The target is a MarR family transcriptional regulator from Bacillales: MHPNQSEFFHSINQFTRHFSKVLNESLVPLGLYAAQWTIIYRLKIGGPSTQKEISSYLGVEAPTMTRTLARLEKSGWITRTAGKDKREKLISLTDAAIQEYDNWLAAVRSSESNVLQNITEEEISTMITIMAKMRENMVPGT

The starting design is a 66-residue minibinder: SPAAQALLQQLRDAPNEYGGPPLEGLYQELKKEYDEYAEKHKDDPDADEKAAEFARNLLDELRFML

Backbone model:
Amino acid sequence: MHPNQSEFFHSINQFTRHFSKVLNESLVPLGLYAAQWTIIYRLKIGGPSTQKEISSYLGVEAPTMTRTLARLEKSGWITRTAGKDKREKLISLTDAAIQEYDNWLAAVRSSESNVLQNITEEEISTMITIMAKMRENMVPGT
Amino acid sequence: SPAAQALLQQLRDAPNEYGGPPLEGLYQELKKEYDEYAEKHKDDPDADEKAAEFARNLLDELRFML
Repeated sequence: MHPNQSEFFHSINQFTRHFSKVLNESLVPLGLYAAQWTIIYRLKIGGPSTQKEISSYLGVEAPTMTRTLARLEKSGWITRTAGKDKREKLISLTDAAIQEYDNWLAAVRSSESNVLQNITEEEISTMITIMAKMRENMVPGT
Repeated sequence: SPAAQALLQQLRDAPNEYGGPPLEGLYQELKKEYDEYAEKHKDDPDADEKAAEFARNLLDELRFML
């Protein structure tokens, strides 16, 4: 079907692993693992959220999200507040996380800019479109 | 327990295979949590199953970090 199909998916896997390593090298000295950054970013942009909402957004199973959030809470980056339903708490950034956010963002942006050298905005837009199509193909009945 | 020890070996190997120092600290935190949990529950009737389940949860968390 596509002559470079195996190489394409291998390249995606290799990039993802390598970029995670690059982010961790930059973020761990600042007190944050790269995977935790995705949670911090989601809370900053989208505001307080339930664990279920964060799990669904990231595609992460509940036991893993519970442990990851507990680690973030122990680190002082998130807190839980009362929501309307006493069964679910809202996860929010702490003041400490808000104060550190620009340092984390700067490290992430620096790594992203370095990786995107010689990549045009048109190429980035095309990749976003391609990945959206592939995600749609993985949804049953689409 | 043999099941828990196999899962701990996967925890140990993942940071080294994935590329080193940033995740070694996470492994050490997870190993400490496992040791504390296993000691706390060592006399429970289902100690081996609890230890294996806890180790599996730790491995899942580490895999998310990868």

The site is mostly helical. The target's Arg67 and Arg71 form a positive patch, its Ala35, Val60, Thr64 and Thr68 offer small side chains to pack against, and its Tyr33 sits in a loop beyond the helix bearing Asn24 and Val28. All structures and outcomes here are computed, and none has been checked by experiment. Each round mutates the parent, the best design so far.

## Round 1: Asn57Asp

Is Asn57Asp harmful or helpful to the complex? Neither; it is predicted to be roughly neutral, and the parent stays. In the binder's third helix, both side chains only graze the target's Arg67, perhaps too lightly for a negative charge to matter.

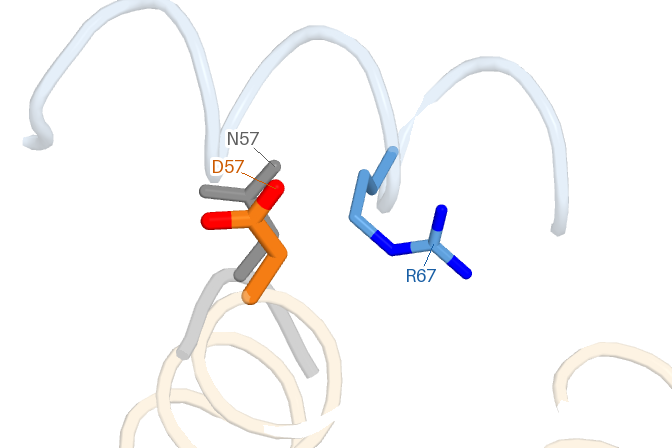
Asn57Asp beside target Arg67, with the old side chain gray, the new one orange and the target blue. Here and below, any dashes link polar atoms that lie close in one sampled model; the discussion ignores those that don't recur across predictions.

## Round 2: Glu61Thr

Does the Glu61Thr variant hold onto the target as well as before? No, it is predicted to hold less well. The parent's Glu61, in helix 3, lies against target Arg67 and forms salt bridges with Arg67 and Arg71. Short, neutral threonine cannot form such bridges, a likely cause, though the variant has no reliable pose.

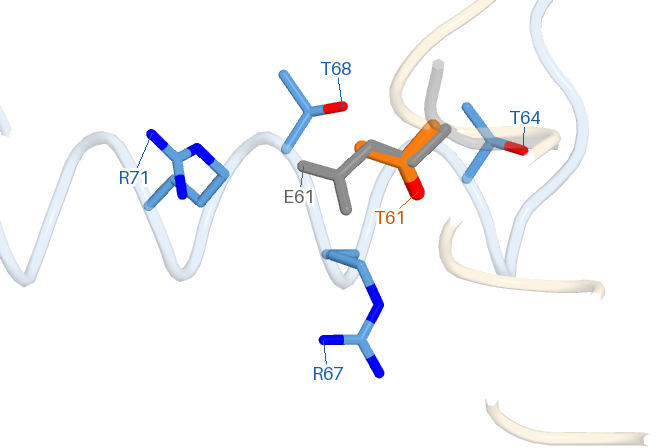
Glu61Thr with target Thr64, Arg67, Thr68 and Arg71.

## Round 3: Leu26Arg

What is your best estimate: does Leu26Arg strengthen, weaken or preserve binding? It weakens it greatly, by the computed estimate. Leu26, in binder helix 2, rests against target Tyr33 and Arg71 and has a backbone hydrogen bond to Tyr33. The new arginine cannot be placed with confidence, but a positive charge near Arg71 is plausibly repelled.

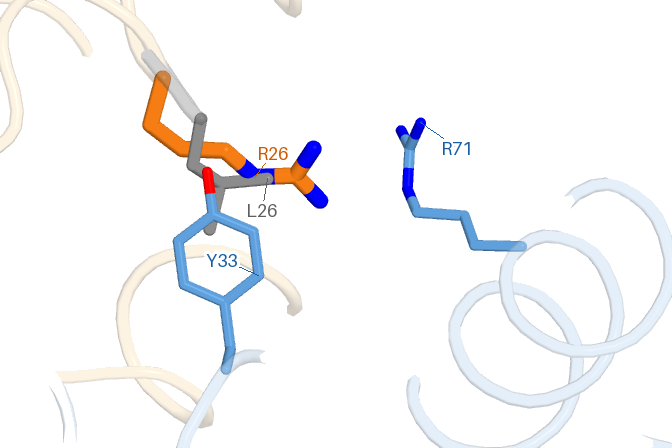
Leu26Arg with target Tyr33 and Arg71.

## Round 4: Pro22Leu

Would the binder bind better or worse after Pro22Leu? Neither, the prediction is similar, so proline stays. In helix 2 it touches target Asn24, Glu25 and Val28, while leucine reaches only Glu25, suggesting that the other two contacts contribute little.

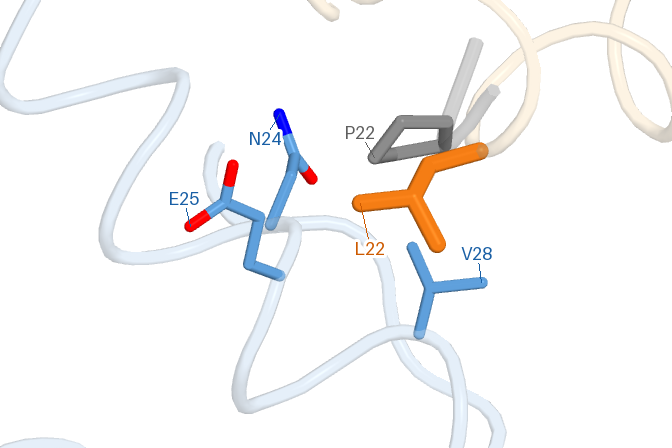
Pro22Leu with target Asn24, Glu25 and Val28.

## Round 5: Phe64Val

Does Phe64Val enhance binding? No, it sharply reduces predicted binding. From helix 3, the phenylalanine ring covers target Ala35, Val60, Thr64 and Thr68. Valine is also hydrophobic but probably too small to span that surface; its own pose is uncertain.

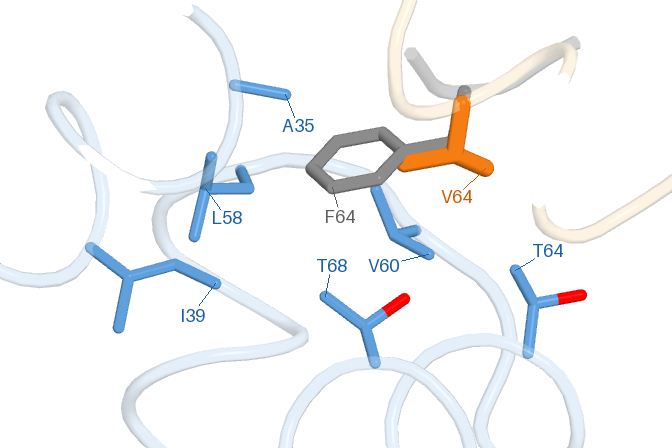
Phe64Val with target residues including Ala35, Val60, Thr64 and Thr68.

## Round 6: Glu61Met

Will Glu61Met let the binder engage the target more strongly? No, less strongly, as modelled. Methionine lies along target Arg67, Thr68 and Arg71, but both salt bridges go. Binder Phe54 gains contact with Arg67, while binder Leu26 loses its hydrogen bond to target Tyr33 and its contact with Arg71. Added packing apparently cannot cover these losses.

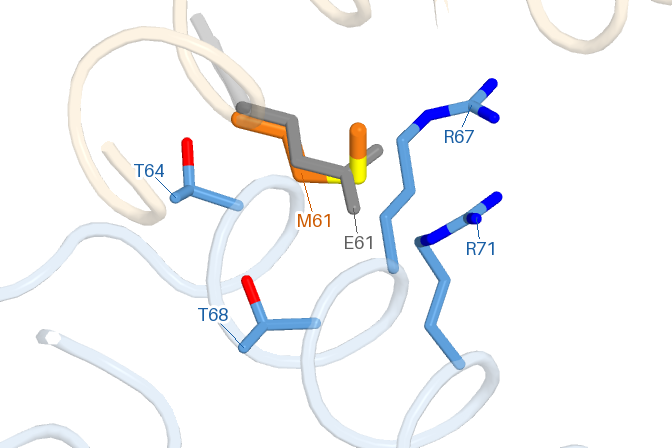
Glu61Met with target Thr64, Arg67, Thr68 and Arg71.

## Round 7: Leu62Met

Is Leu62Met harmful or helpful? Helpful, the prediction says, and this variant becomes the parent. Neither residue at this helix 3 position keeps a steady contact with the target, so the contacts do not explain the gain.

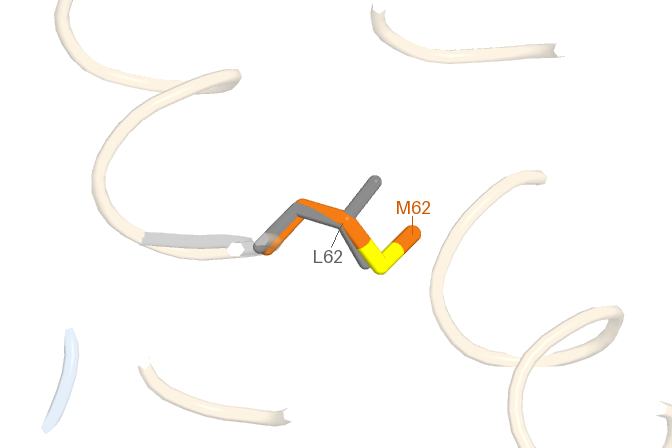
Leu62Met, with no target residue close enough to draw.

## Round 8: Leu23His

Does the Leu23His variant hold on as well as its parent? Yes, about as well in the prediction, and it is not carried forward. Histidine gives up the contacts that leucine makes from helix 2 with target Asn24 and Tyr33. Binder Leu66 now meets Tyr33, which may compensate.

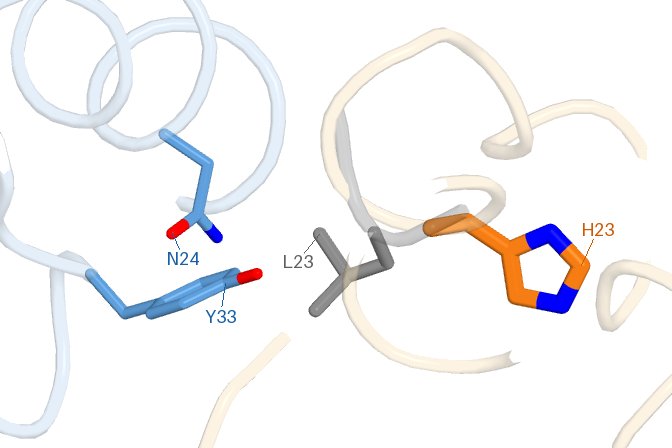
Leu23His with target Asn24 and Tyr33.

## Round 9: Pro15Phe

Would you estimate that Pro15Phe strengthens, weakens or preserves binding? It strengthens it, by the computed estimate, and joins Met62 in the parent. This helix 1 position has no lasting target contact before or after, and binder Pro22 loses touch with target Val28. Neither observation accounts for the improvement.

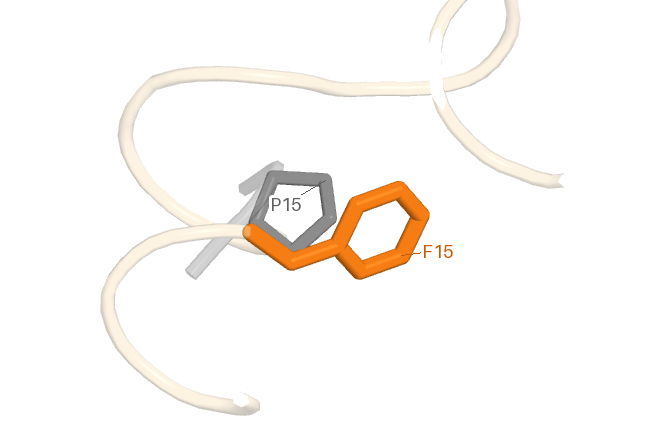
Pro15Phe, with no target residue near enough to show.

## Round 10: Glu61Asn

Would binding be better or worse after Glu61Asn? Far worse, by prediction. Asparagine still touches target Arg67 and adds a hydrogen bond to Thr68, but loses both salt bridges; binder Pro22 also trades target Asn24 for Val28. A neutral polar group seems a poor substitute for the charge.

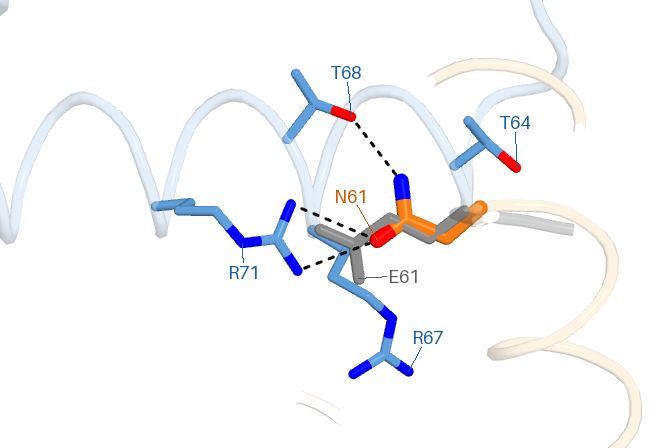
Glu61Asn with target Thr64, Arg67, Thr68 and Arg71.

## Round 11: Glu33Gln

Does Glu33Gln enhance binding? No, it is predicted to reduce it. The binder's Glu33, in helix 2, forms salt bridges with target Arg67 and Arg71, whereas glutamine manages only a hydrogen bond to Arg67. The two side chains have nearly the same shape, so the loss points to charge.

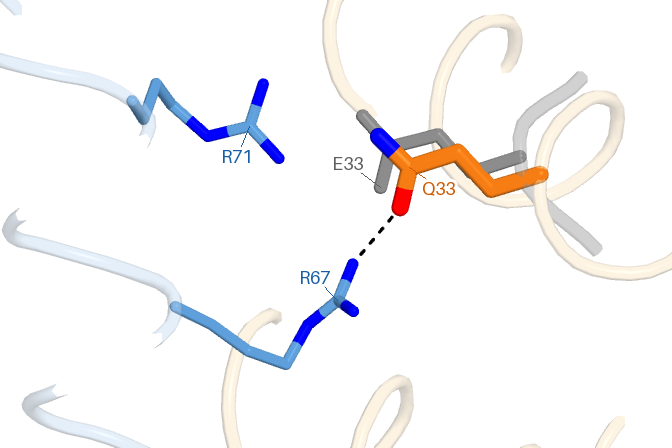
Glu33Gln with target Arg67 and Arg71.

## Round 12: Leu23Phe

Will Leu23Phe let the binder engage more strongly? Yes, more strongly in the prediction, and the parent takes it on. Phenylalanine meets the same target residues as leucine, Asn24 and Tyr33, and its broad ring may fit them better. Meanwhile binder Pro22 regains target Val28 and leaves Asn24 and Glu25.

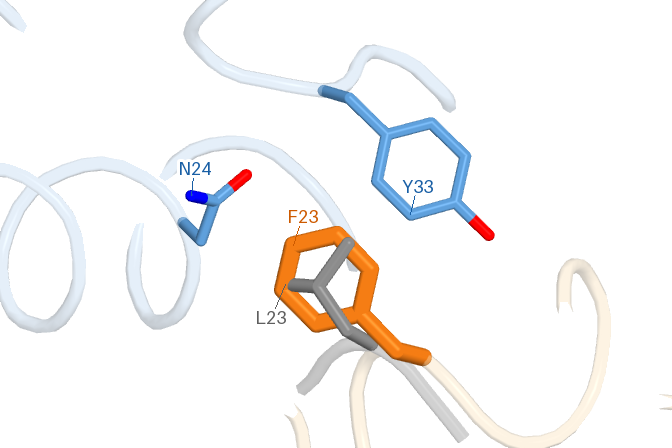
Leu23Phe with target Asn24 and Tyr33.

## Round 13: Phe23Trp

Is Phe23Trp harmful or helpful to the complex? Very harmful, as computed. Tryptophan keeps contact with target Asn24 but loses Tyr33, while binder Leu58 picks up target Arg67. Histidine also loses Tyr33, at no evident cost against leucine, so the likelier trouble is tryptophan's bulk.

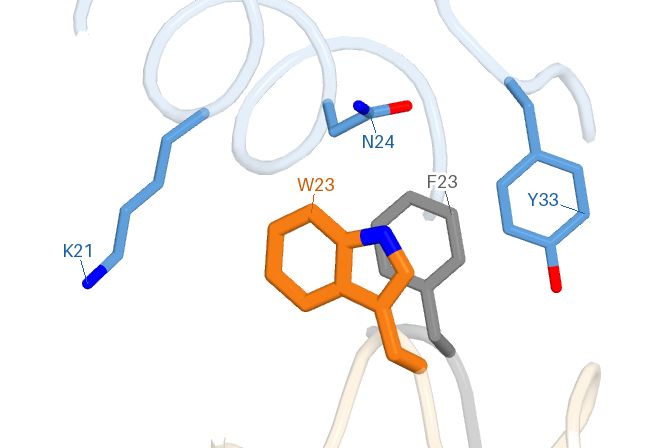
Phe23Trp with target Lys21, Asn24 and Tyr33.

## Round 14: Phe64Met

Does the Phe64Met variant still hold on as well? No, it is expected to hold less well. Methionine reaches the same target residues, Ala35, Val60, Thr64 and Thr68, so the contacts alone give no reason. A flat, rigid ring may fill this surface better than either a flexible chain or a short valine.

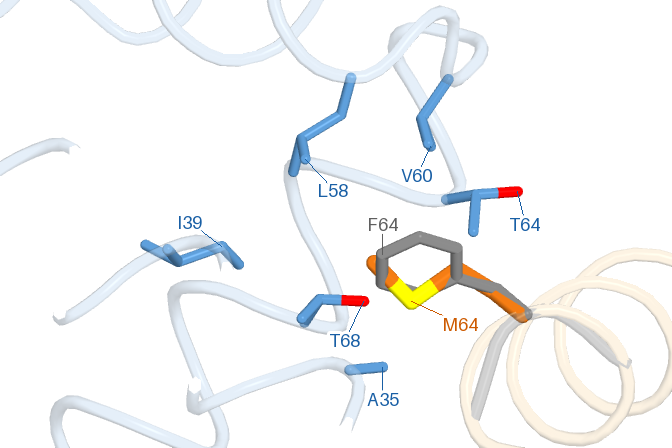
Phe64Met with target residues including Ala35, Val60, Thr64 and Thr68.

## Round 15: Pro22Ala

By your estimate, does Pro22Ala strengthen, weaken or preserve binding? It is predicted to preserve it, and the parent is unchanged. Alanine touches target Val28 just as proline does. Together with the leucine result, this suggests a tolerant position.

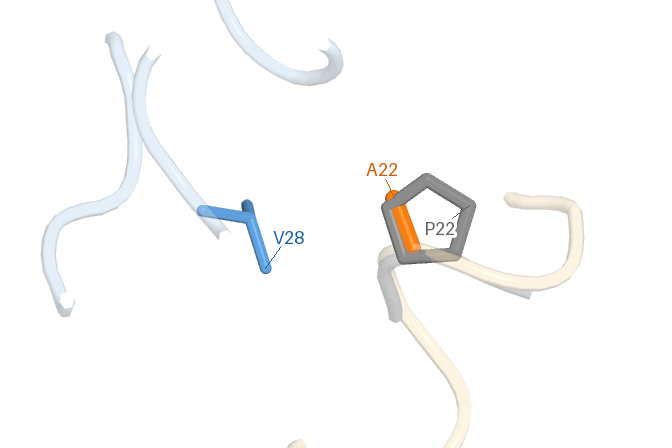
Pro22Ala with target Val28.

## Round 16: Leu66Ile

Would the binder bind better or worse after Leu66Ile? Neither, modelled binding is similar, and leucine stays. This residue, in the binder's terminal loop, keeps its backbone hydrogen bond to target Ser20, which presumably depends little on the side chain.

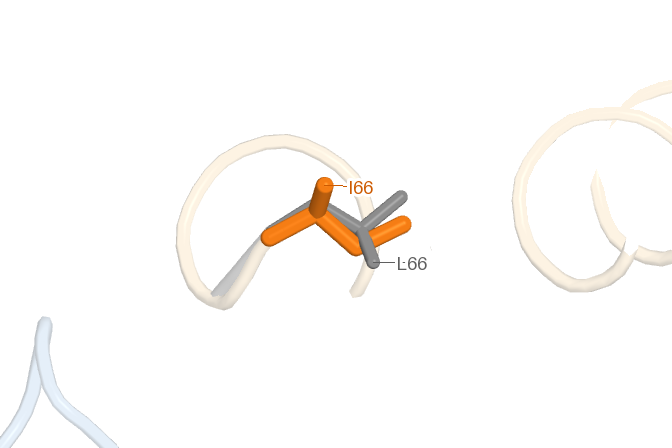
Leu66Ile, with no target residue close enough to draw.

## Round 17: Glu61Arg

Does Glu61Arg enhance binding? No, predicted binding falls steeply. No trustworthy pose emerges, but the mutation puts a positive charge where glutamate pairs with target Arg67 and Arg71, probably turning attraction into repulsion.

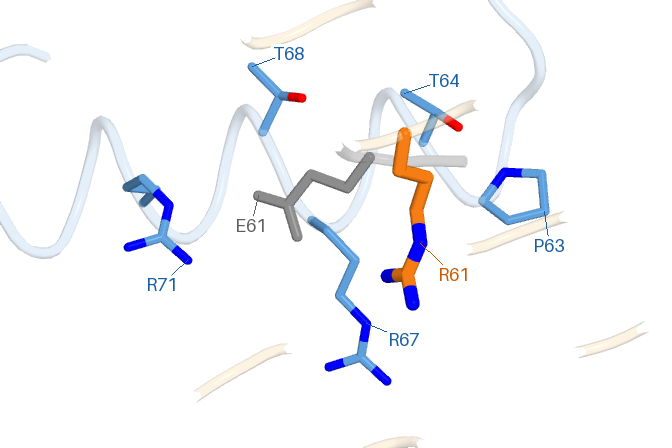
Glu61Arg with target Pro63, Thr64, Arg67, Thr68 and Arg71.

## Round 18: Glu33Tyr

Will Glu33Tyr let the binder engage more strongly? No, far less strongly, by prediction. The binder's new tyrosine only brushes target Arg67, Arg71 and Lys74, and both salt bridges vanish. It lacks even glutamine's hydrogen bond, which may be why it costs more.

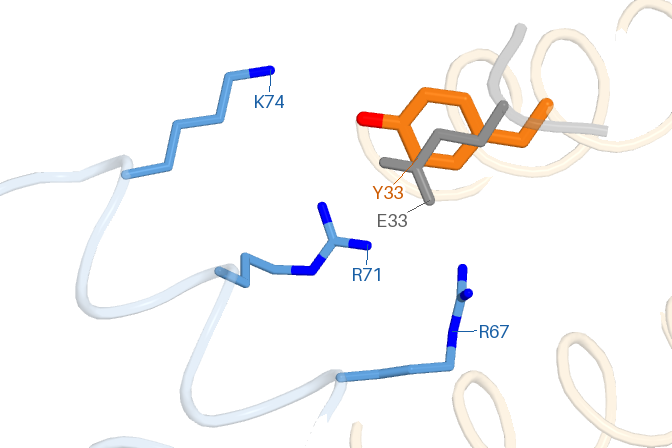
Glu33Tyr with target Arg67, Arg71 and Lys74.

## Round 19: Asn57Gln

Is Asn57Gln harmful or helpful? Neither; it is computed to be about neutral, and the parent stands. Asparagine here skims target Pro63 and Arg67, and glutamine only Arg67. As with aspartate, the position seems too peripheral to matter much.

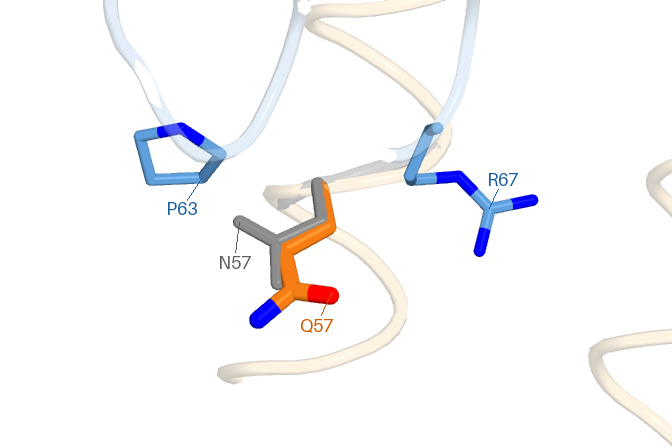
Asn57Gln with target Pro63 and Arg67.

## What does this target want?

The best design carries Pro15Phe, Leu23Phe and Leu62Met: SPAAQALLQQLRDAFNEYGGPPFEGLYQELKKEYDEYAEKHKDDPDADEKAAEFARNLLDEMRFML

It is predicted to bind far better than the starting design, and its interface is modelled with confidence.

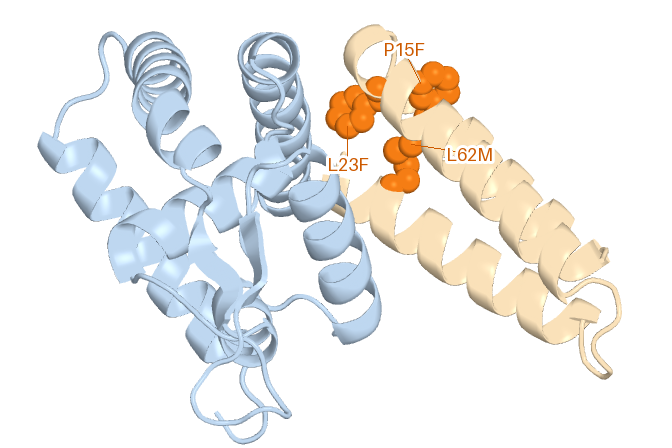
The final complex, with the target pale blue, the binder pale orange and the side chains that differ from the start as orange spheres.

The predictions favor glutamates at binder positions 33 and 61, each paired with target Arg67 and Arg71. They favor phenylalanine at 64, over target Ala35, Val60, Thr64 and Thr68, and again at 23, against target Asn24 and Tyr33, with leucine at 26 resting on Tyr33 and Arg71. The binder's Phe15 and Met62 are also preferred, for reasons the contacts leave open. Its Tyr18, Glu29 and Met65 touch the target but are never mutated, so their importance is untested, while positions 22, 57 and 66 tolerate the changes tried.

What should a binder avoid? The predictions argue against removing the negative charge at 33 or 61, placing arginine at 26 or 61, giving up the ring at 64, and enlarging 23 to tryptophan.